This site on a BC1872 family protein from an unclassified Paenibacillus mixes aromatic and aliphatic side chains with acidic and basic ones. A binder must cover the nonpolar surface without leaving nearby polar groups stripped of water and unpaired.

Target sequence: MTQTALTREQVLAMEPGQELDALVAQHVMGWHKGDPWGGAYWVDSDKCLRYEILVFKPSLHINIAWGVGEWFAETGIRGRYAKRLKEVILANKGECSTFDMVHASPADRCKAALLAVLDL

Starting antibody Fv: VH: EVQLVESGGGLVQPGGSLRLSCAASGFTIIEHSMHWVRQAPGKGLEWVAVIFAYSGNTAYADSVKGRFTISADTSKNTAYLQMNSLRAEDTAVYYCARHLGFDPLIFGYWGQGTLVTVSS VL: DIQMTQSPSSLSASVGDRVTITCRASQDIKNYLAWYQQKPGKAPKLLIYSASTLQSGVPSRFSGSGSGTDFTLTISSLQPEDFATYYCQQRSTKGSTFGQGTKVEIK

Co-folded model of the target and the binder:
């Protein structure tokens, strides 16, 4: 199986759903697939359980997407995340107000997070 | 608003059984891990069990393995703790708890507790 | 099993005092530690997770520090609503263990 590097265009074109959710888990959160308790989980680098794979849906659920965004508060790239969120909204709507930023969709927040972490 | 309401506590003899319920509102338990944490009178907190409601996966503290069973009914938005072969040391207030964010073992939400007394 | 030992088991302090509570793990738990506050007759309330991250809505006078085996909860200026019992908690792939608690009383 051949893996290709994600491009900005590929991220912007993604639909909400399992593929986008998995990319957020892997690239933004740094999680891996694991089975410490007999199921399918996202685990961190210390193999500590973080989320069930099939329930982690940041592209569909605002509460999860918000939690992903809060992860950037502890990083040196929270400004990059904010800039990418504005760019994602501009690409979708042609404009971006402060209101648009505050009310950004779960999927747009996921795309912004991916673009920020991957510096795309 | 998230609320957890425990019920089913009471007085039971050693060797007896009791079933506790935790009715949840303000969120859907299928998307979360649900826990029981107990506190013996005048003592500290002891984690007892977890269920991941979507998969049905469970884990238990060594002190209760083989005697207690955690379960969930997602149609009633309720978690349960079936306690069998009860011992005096199981006397405690039993709290239902839900995880916080991306850590299923950190307890952000708690019920008010239900008292279980195991006594001759 | 990972054991968590808190000290002191109790203390008395006045409003405005700086209060320090320590928690020691029996083995390295990195930063996988939380602090809870429990008032009499009430359920515990989460204050701090990941050793130092303040839970939303918790006053900034609360802070946590440490990693590995030694952790500290600090209340920079004790308020009347802060007298309570405080618990540390570790989490692992096998579950969770709490410290035995530290009771903070107002003089």
């Amino acid at each position: 199986m051949t893996q290709t590097a994600l491009t900005r265009e590929q991220v912007l074109a993604m639909e909400p759903g399992q593929e986008l959710d998995a990319l957020v888990a892997q690239h933004v959160m740094g999680w891996h697939k694991g089975d410490p308790w007999g199921g399918a989980y996202w685990v961190d680098s210390d193999k500590c359980l973080r989320y069930e794979i099939l329930v982690f849906k940041p592209s569909l659920h605002i509460n999860i997407a918000w939690g992903v965004g809060e992860w950037f508060a502890e990083t040196g790239i929270r400004g990059r995340y904010a800039k990418r969120l504005k760019e994602v909204i501009l690409a979708n709507k042609g404009e971006c107000s402060t209101f648009d930023m505050v009310h950004a969709s779960p999927a747009d927040r996921c795309k912004a997070a991916l673009l920020a972490v991957l510096d795309l | 608003e998230v609320q957890l309401v425990e019920s089913g506590g009471g007085l039971v003899q050693p060797g007896g059984s009791l079933r506790l319920s935790c009715a949840a509102s303000g969120f859907t338990i299928i998307e979360h891990s649900m826990h029981w944490v107990r506190q013996a009178p005048g003592k500290g907190l002891e984690w007892v069990a977890v269920i991941f409601a979507y998969s049905g996966n469970t884990a238990y503290a060594d002190s209760v393995k083989g005697r207690f069973t955690i379960s969930a009914d997602t149609s009633k938005n309720t978690a349960y703790l079936q306690m069998n072969s009860l011992r005096a040391e199981d006397t405690a207030v039993y709290y239902c708890a839900r995880h916080l964010g991306f850590d299923p073992l950190i307890f952000g939400y708690w019920g008010q507790g239900t008292l279980v007394t195991v006594s001759s | 099993d990972i054991q968590m030992t808190q000290s002191p088991s109790s203390l008395s302090a006045s409003v405005g005092d700086r209060v320090t509570i320590t928690c020691r793990a029996s083995q390295d738990i990195k930063n996988y530690l939380a602090w809870y506050q429990q008032k009499p007759g009430k359920a515990p309330k989460l204050l701090i997770y990941s050793a130092s991250t303040l839970q939303s809505g918790v006053p900034s006078r609360f802070s946590g520090s440490g990693s590995g085996t030694d952790f500290t909860l600090t209340i920079s200026s004790l308020q009347p609503e802060d007298f309570a019992t405080y618990y540390c908690q570790q989490r692992s792939t096998k579950g969770s263990t709490f410290g035995q608690g530290t009771k903070v009383e107002i003089k």

All structures and binding effects here are computed and await experimental testing. Numbering is sequential along each chain. Binder residues are marked VH or VL, and unmarked residues belong to the target. Each trial modifies the current lead, initially the starting Fv.

Trial 1 combines VH Ile30→Leu and VH Glu31→Gln. Both original residues graze Val55, and the glutamate also brushes Tyr51 and His61. With these swaps in place, the target is predicted to be engaged about as well as by the current lead, which stays. The leucine has no steady contact and the glutamine remains peripheral, suggesting that little changes.

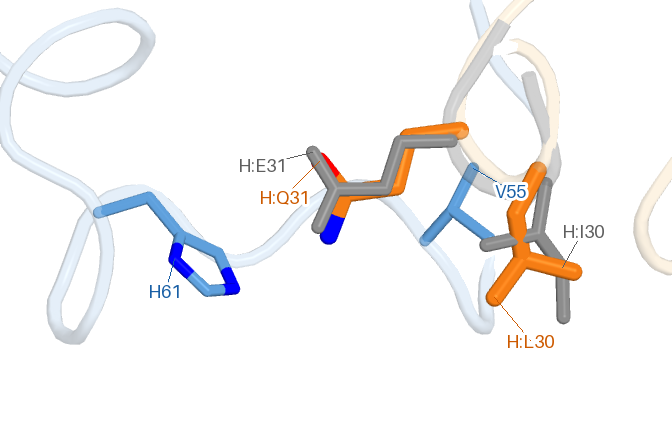
VH Ile30→Leu and VH Glu31→Gln near Val55 and His61, with old side chains gray, new ones orange and target residues blue. The close-ups each come from a single predicted structure, whose polar contacts are dashed; some don't hold up in repeat predictions, and the text doesn't count them.

Trial 2 joins VH Glu31→Gln to VH Ile29→Phe, which has no steady contact beforehand, and VH Ala59→Lys, where alanine rests against Trp37. Introducing them gives a predicted improvement in binding, and all three carry forward. The glutamine now forms a backbone hydrogen bond with Tyr51 and a hydrogen bond to Asn63, while the phenylalanine stays off the target. The lysine may cover more of Trp37. Since the glutamine brings no gain in trial 1, its companions probably matter.

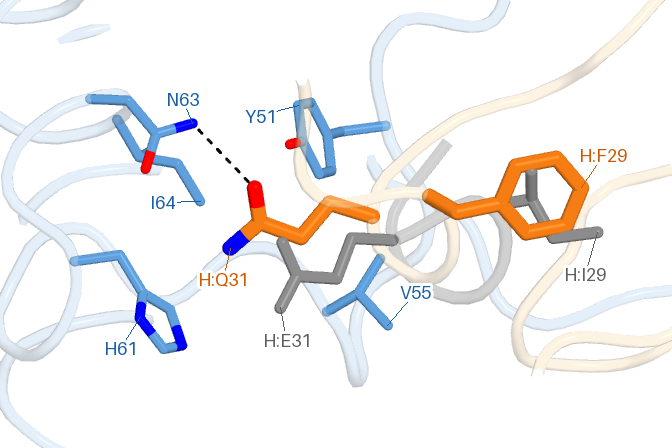
VH Glu31→Gln and VH Ile29→Phe with Tyr51, His61 and Asn63.

Trial 3 tests VH Asn57→His, VL Ser92→Ala and VL Gly95→Ser. The original residues respectively hydrogen-bond to Tyr41, graze Cys48 and graze Trp37. The swaps render the binder less potent in the prediction. Histidine keeps the Tyr41 bond and adds contacts with Trp37, but VH Phe102 loses its backbone hydrogen bond to Arg50, perhaps through a shift in seating.

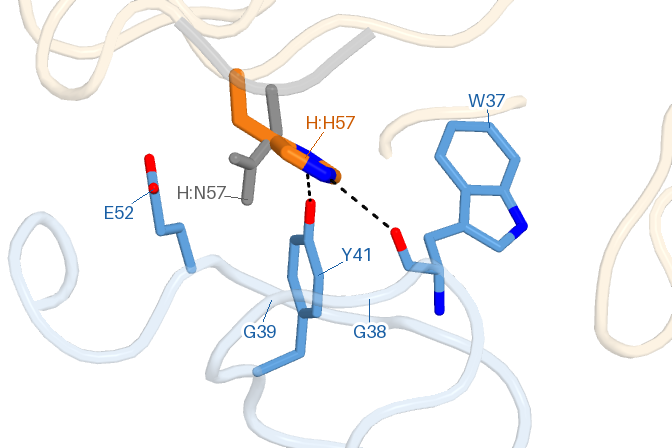
VH Asn57→His beside Trp37 and Tyr41.

Trial 4 makes VH Phe102→Ser, VH Asp103→Pro and VL Arg91→Met. The phenylalanine sits among Met29, Trp31, Tyr51, Phe56, Ile64, Gly67 and Val68. The aspartate forms a salt bridge with Arg50, and the arginine contacts Cys48 and hydrogen-bonds to the Leu49 backbone. Predicted engagement is far worse than for the current lead. No reliable binding mode emerges, plausibly because hydrophobic burial and polar pairing disappear together.

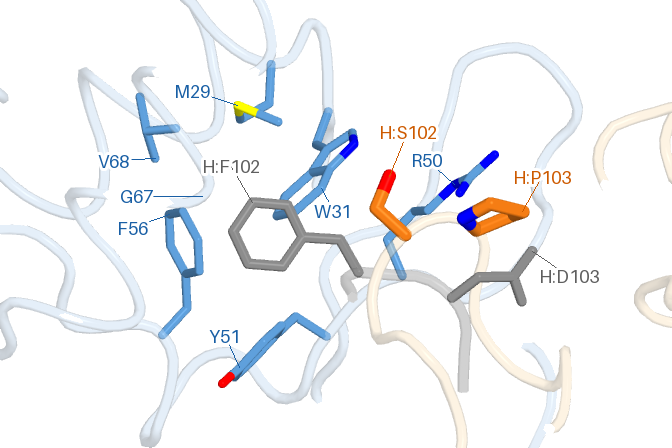
VH Phe102→Ser and VH Asp103→Pro, overlaid on the earlier pose, near Trp31, Arg50 and Phe56.

Trial 5 applies VH Gln31→Glu and VH Lys59→Ala, reverting the residues that bond to Tyr51 and Asn63 and lie against Trp37. The result is a large predicted decline in binding. Glutamate only skims its neighbors, alanine still touches Trp37, and the VH Phe102 bond to Arg50 disappears. VH Phe29 alone evidently cannot sustain the earlier gain.

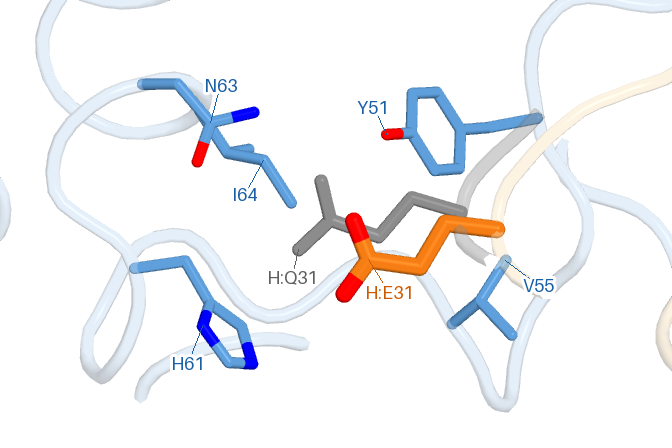
VH Gln31→Glu near Tyr51, His61 and Asn63.

Trial 6 combines VH Asp103→Thr, VL Tyr32→Val and VL Arg91→Ser. The tyrosine hydrogen-bonds to Asp44 and Asp46 and contacts Cys48, while the other two hold Arg50 and the Leu49 backbone. These swaps render the modeled binder less potent. Threonine offers Arg50 a backbone hydrogen bond in place of a salt bridge, valine merely rests on Asp46, and serine loses contact. Weaker polar pairing is the likely cost.

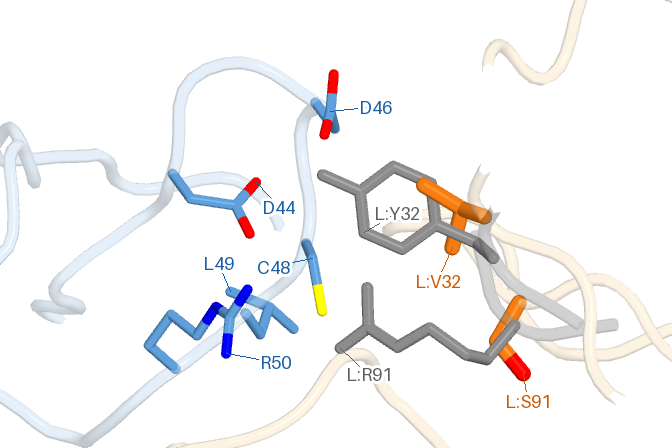
VL Tyr32→Val and VL Arg91→Ser near Asp44, Asp46 and Leu49.

Trial 7 pairs VH Lys59→Ala with VH Leu105→Ile, at positions that both contact Trp37. With this pair, the target is predicted to be engaged far worse. The complex has no dependable pose. A shorter side chain and an earlier branch point may together spoil the fit around the indole ring.

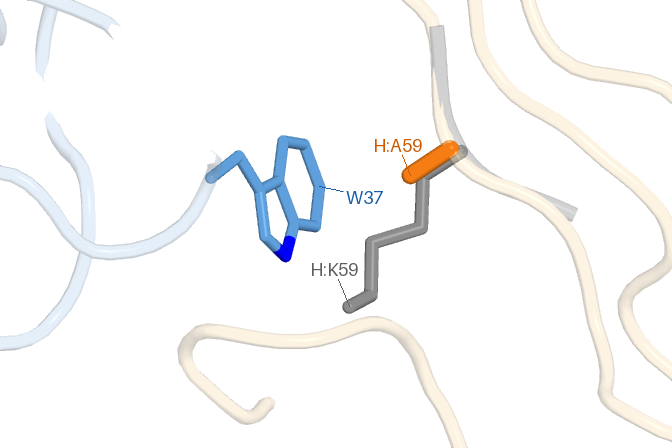
VH Lys59→Ala beside Trp37.

Trial 8 repeats VH Gln31→Glu and VH Lys59→Ala and adds VL Arg91→Phe, replacing the partner of Cys48 and Leu49. Predicted binding declines sharply. Glutamate hydrogen-bonds to His61 and Asn63 this time, and phenylalanine contacts Cys48 but cannot bond to Leu49. The reversions already fare badly in trial 5, so the phenylalanine's own effect is unclear.

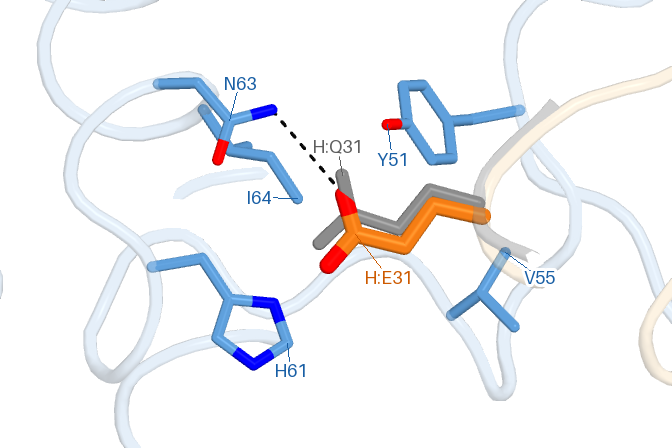
VH Gln31→Glu with His61 and Asn63.

Trial 9 introduces VH Asn57→Asp, VH Leu105→Ile and VL Tyr32→Glu, at contacts with Tyr41, Trp37 and the Asp44/Asp46 pair, respectively. They render the binder far less potent in the model. Its placement becomes uncertain. Glutamate would face like charges, although the isoleucine, shared with trial 7, is also suspect.

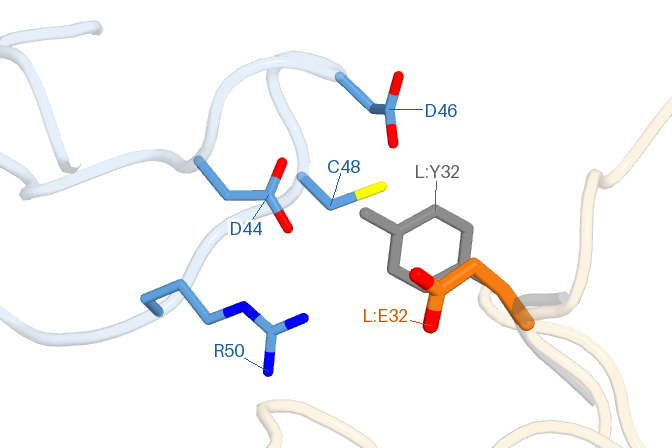
VL Tyr32→Glu, overlaid on the earlier pose, near Asp44 and Asp46.

Trial 10 tests VH Leu105→Lys and VL Gly95→Ser, both next to Trp37, with VL Tyr32→Arg at the same aspartate pair. Predicted engagement is far worse. Again no trustworthy pose is found. Although arginine complements the aspartates in charge, losing the aromatic ring or the leucine's fit may outweigh that.

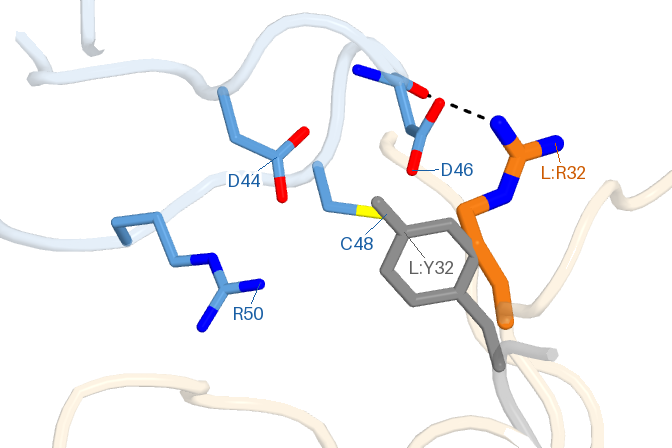
VL Tyr32→Arg near Asp44, Asp46 and Arg50.

Trial 11 makes VH Ile30→Leu, VH Gly101→Leu and VL Gly95→Ile. The first and third positions graze Val55 and Trp37, and the second has no steady contact. Predicted binding improves, and this variant becomes the current lead. VH Leu101 lightly touches Tyr51, Asn63, Ile64 and Gly67, and VH Phe102 reaches Trp71, while VL Ile95 has no lasting contact. Added nonpolar coverage or stiffer loops could explain the gain.

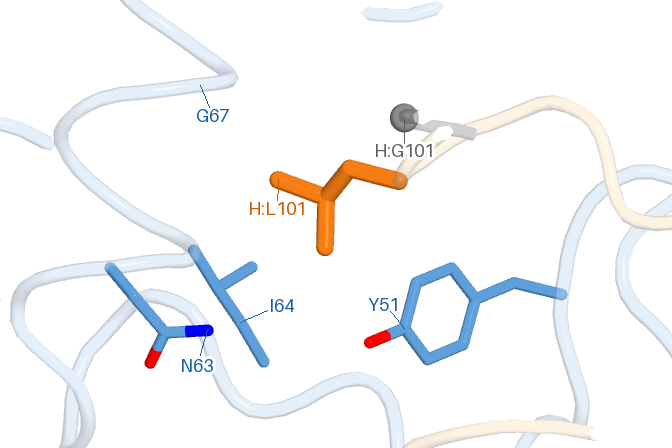
VH Gly101→Leu beside Tyr51, Asn63, Ile64 and Gly67.

Trial 12 pairs VH His99→Asp with VL Ser96→Pro, at positions lacking steady target contact. The pair renders the binder more potent in the prediction and carries forward. Neither new residue engages the target, but VH Tyr54 and VH Ser55 gain backbone hydrogen bonds with Glu52. The effect appears indirect, possibly through loop shape.

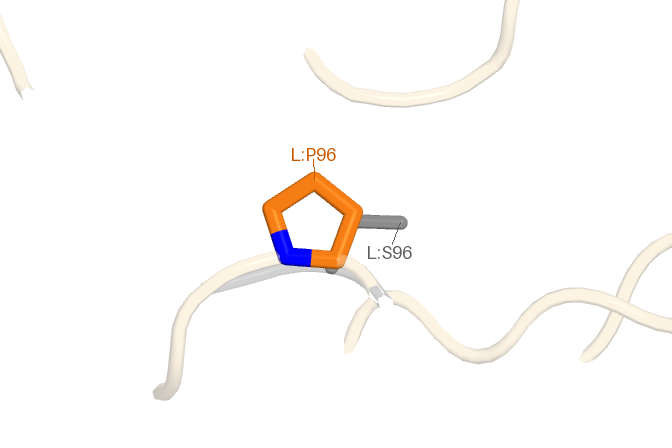
VL Ser96→Pro, with no target residue close enough to be drawn.

Trial 13 combines VH Phe102→Val, in the hydrophobic pocket, with VL Lys30→Tyr, where lysine forms a salt bridge with Asp46. With these swaps, the target is predicted to be engaged far worse. Valine only brushes Arg50, tyrosine rests on Asp46 without charge pairing, and the new Glu52 bonds vanish. The vacated pocket is probably a major cost.

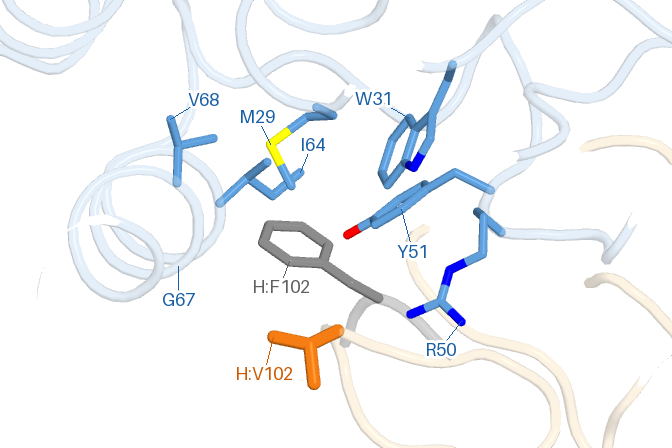
VH Phe102→Val with Trp31, Arg50, Tyr51 and Ile64.

Trial 14 introduces VH Val50→Ile and VH Lys59→Gln, both against Trp37, and VH Phe102→Leu in the pocket. The result is a predicted decline in binding. The Trp37 contacts persist. Leucine keeps the Arg50 backbone bond and contacts Tyr51 and Gly67 but misses the remaining pocket, consistent with partial filling.

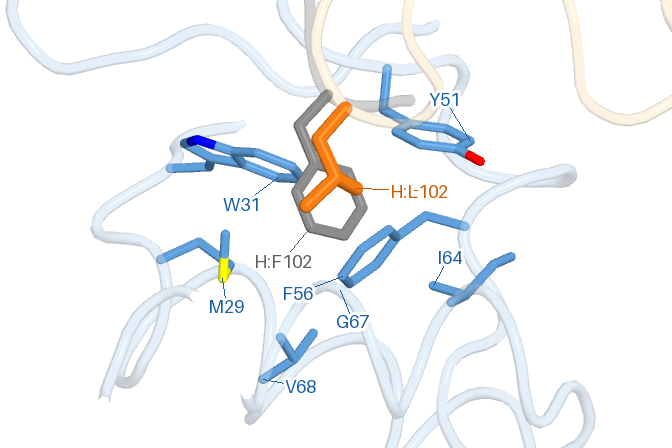
VH Phe102→Leu among Trp31, Tyr51, Phe56 and Gly67.

Trial 15 tests VH Asp103→Glu and VL Arg91→Gly, replacing the partners of Arg50 and the Leu49 backbone. They render the modeled binder less potent. Glutamate preserves its salt bridge, but glycine makes no steady contact and VL Lys30 loses its salt bridge with Asp46. Looser VL anchoring is a plausible cause.

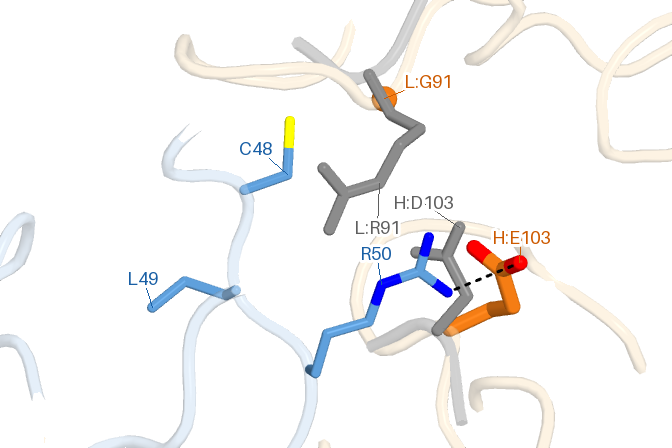
VH Asp103→Glu and VL Arg91→Gly near Cys48, Leu49 and Arg50.

The best design comes from trial 12 and is predicted to bind far better than the start. It carries VH Phe29, Leu30, Gln31, Lys59, Asp99 and Leu101, together with VL Ile95 and Pro96.

Final sequence: VH: EVQLVESGGGLVQPGGSLRLSCAASGFTFLQHSMHWVRQAPGKGLEWVAVIFAYSGNTKYADSVKGRFTISADTSKNTAYLQMNSLRAEDTAVYYCARDLLFDPLIFGYWGQGTLVTVSS VL: DIQMTQSPSSLSASVGDRVTITCRASQDIKNYLAWYQQKPGKAPKLLIYSASTLQSGVPSRFSGSGSGTDFTLTISSLQPEDFATYYCQQRSTKIPTFGQGTKVEIK

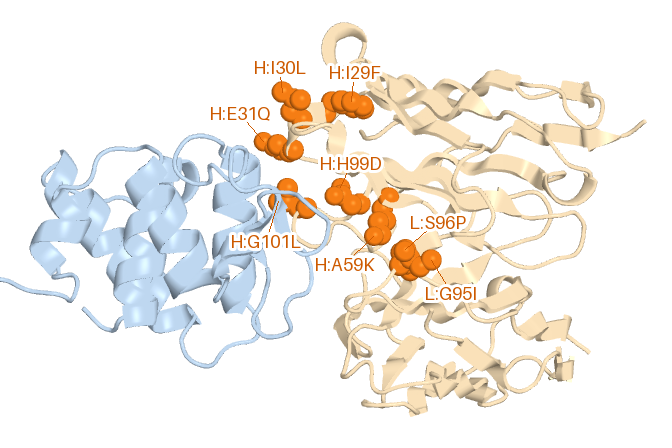
The final complex, with the target pale blue, the binder pale orange and side chains that differ from the start as orange spheres.

Although grouped swaps leave individual contributions uncertain, the predictions favor a large aromatic at VH 102 to fill the pocket, and an acid at VH 103 opposite Arg50. Around Trp37 they favor VH Val50, VH Phe52, VH Lys59 and VH Leu105. Polar contacts flank this core: VH Gln31 with Asn63, VH Ser55 with Glu52, VH Asn57 with Tyr41, VL Lys30 and VL Tyr32 with the aspartate loop, and VL Arg91 with the Leu49 backbone. Residues with little direct contact also merit exploration. The models disfavor combinations that shrink VH Phe102, replace VH Leu105, revert VH Gln31 and VH Lys59 together, or remove the VL hydrogen-bond donors.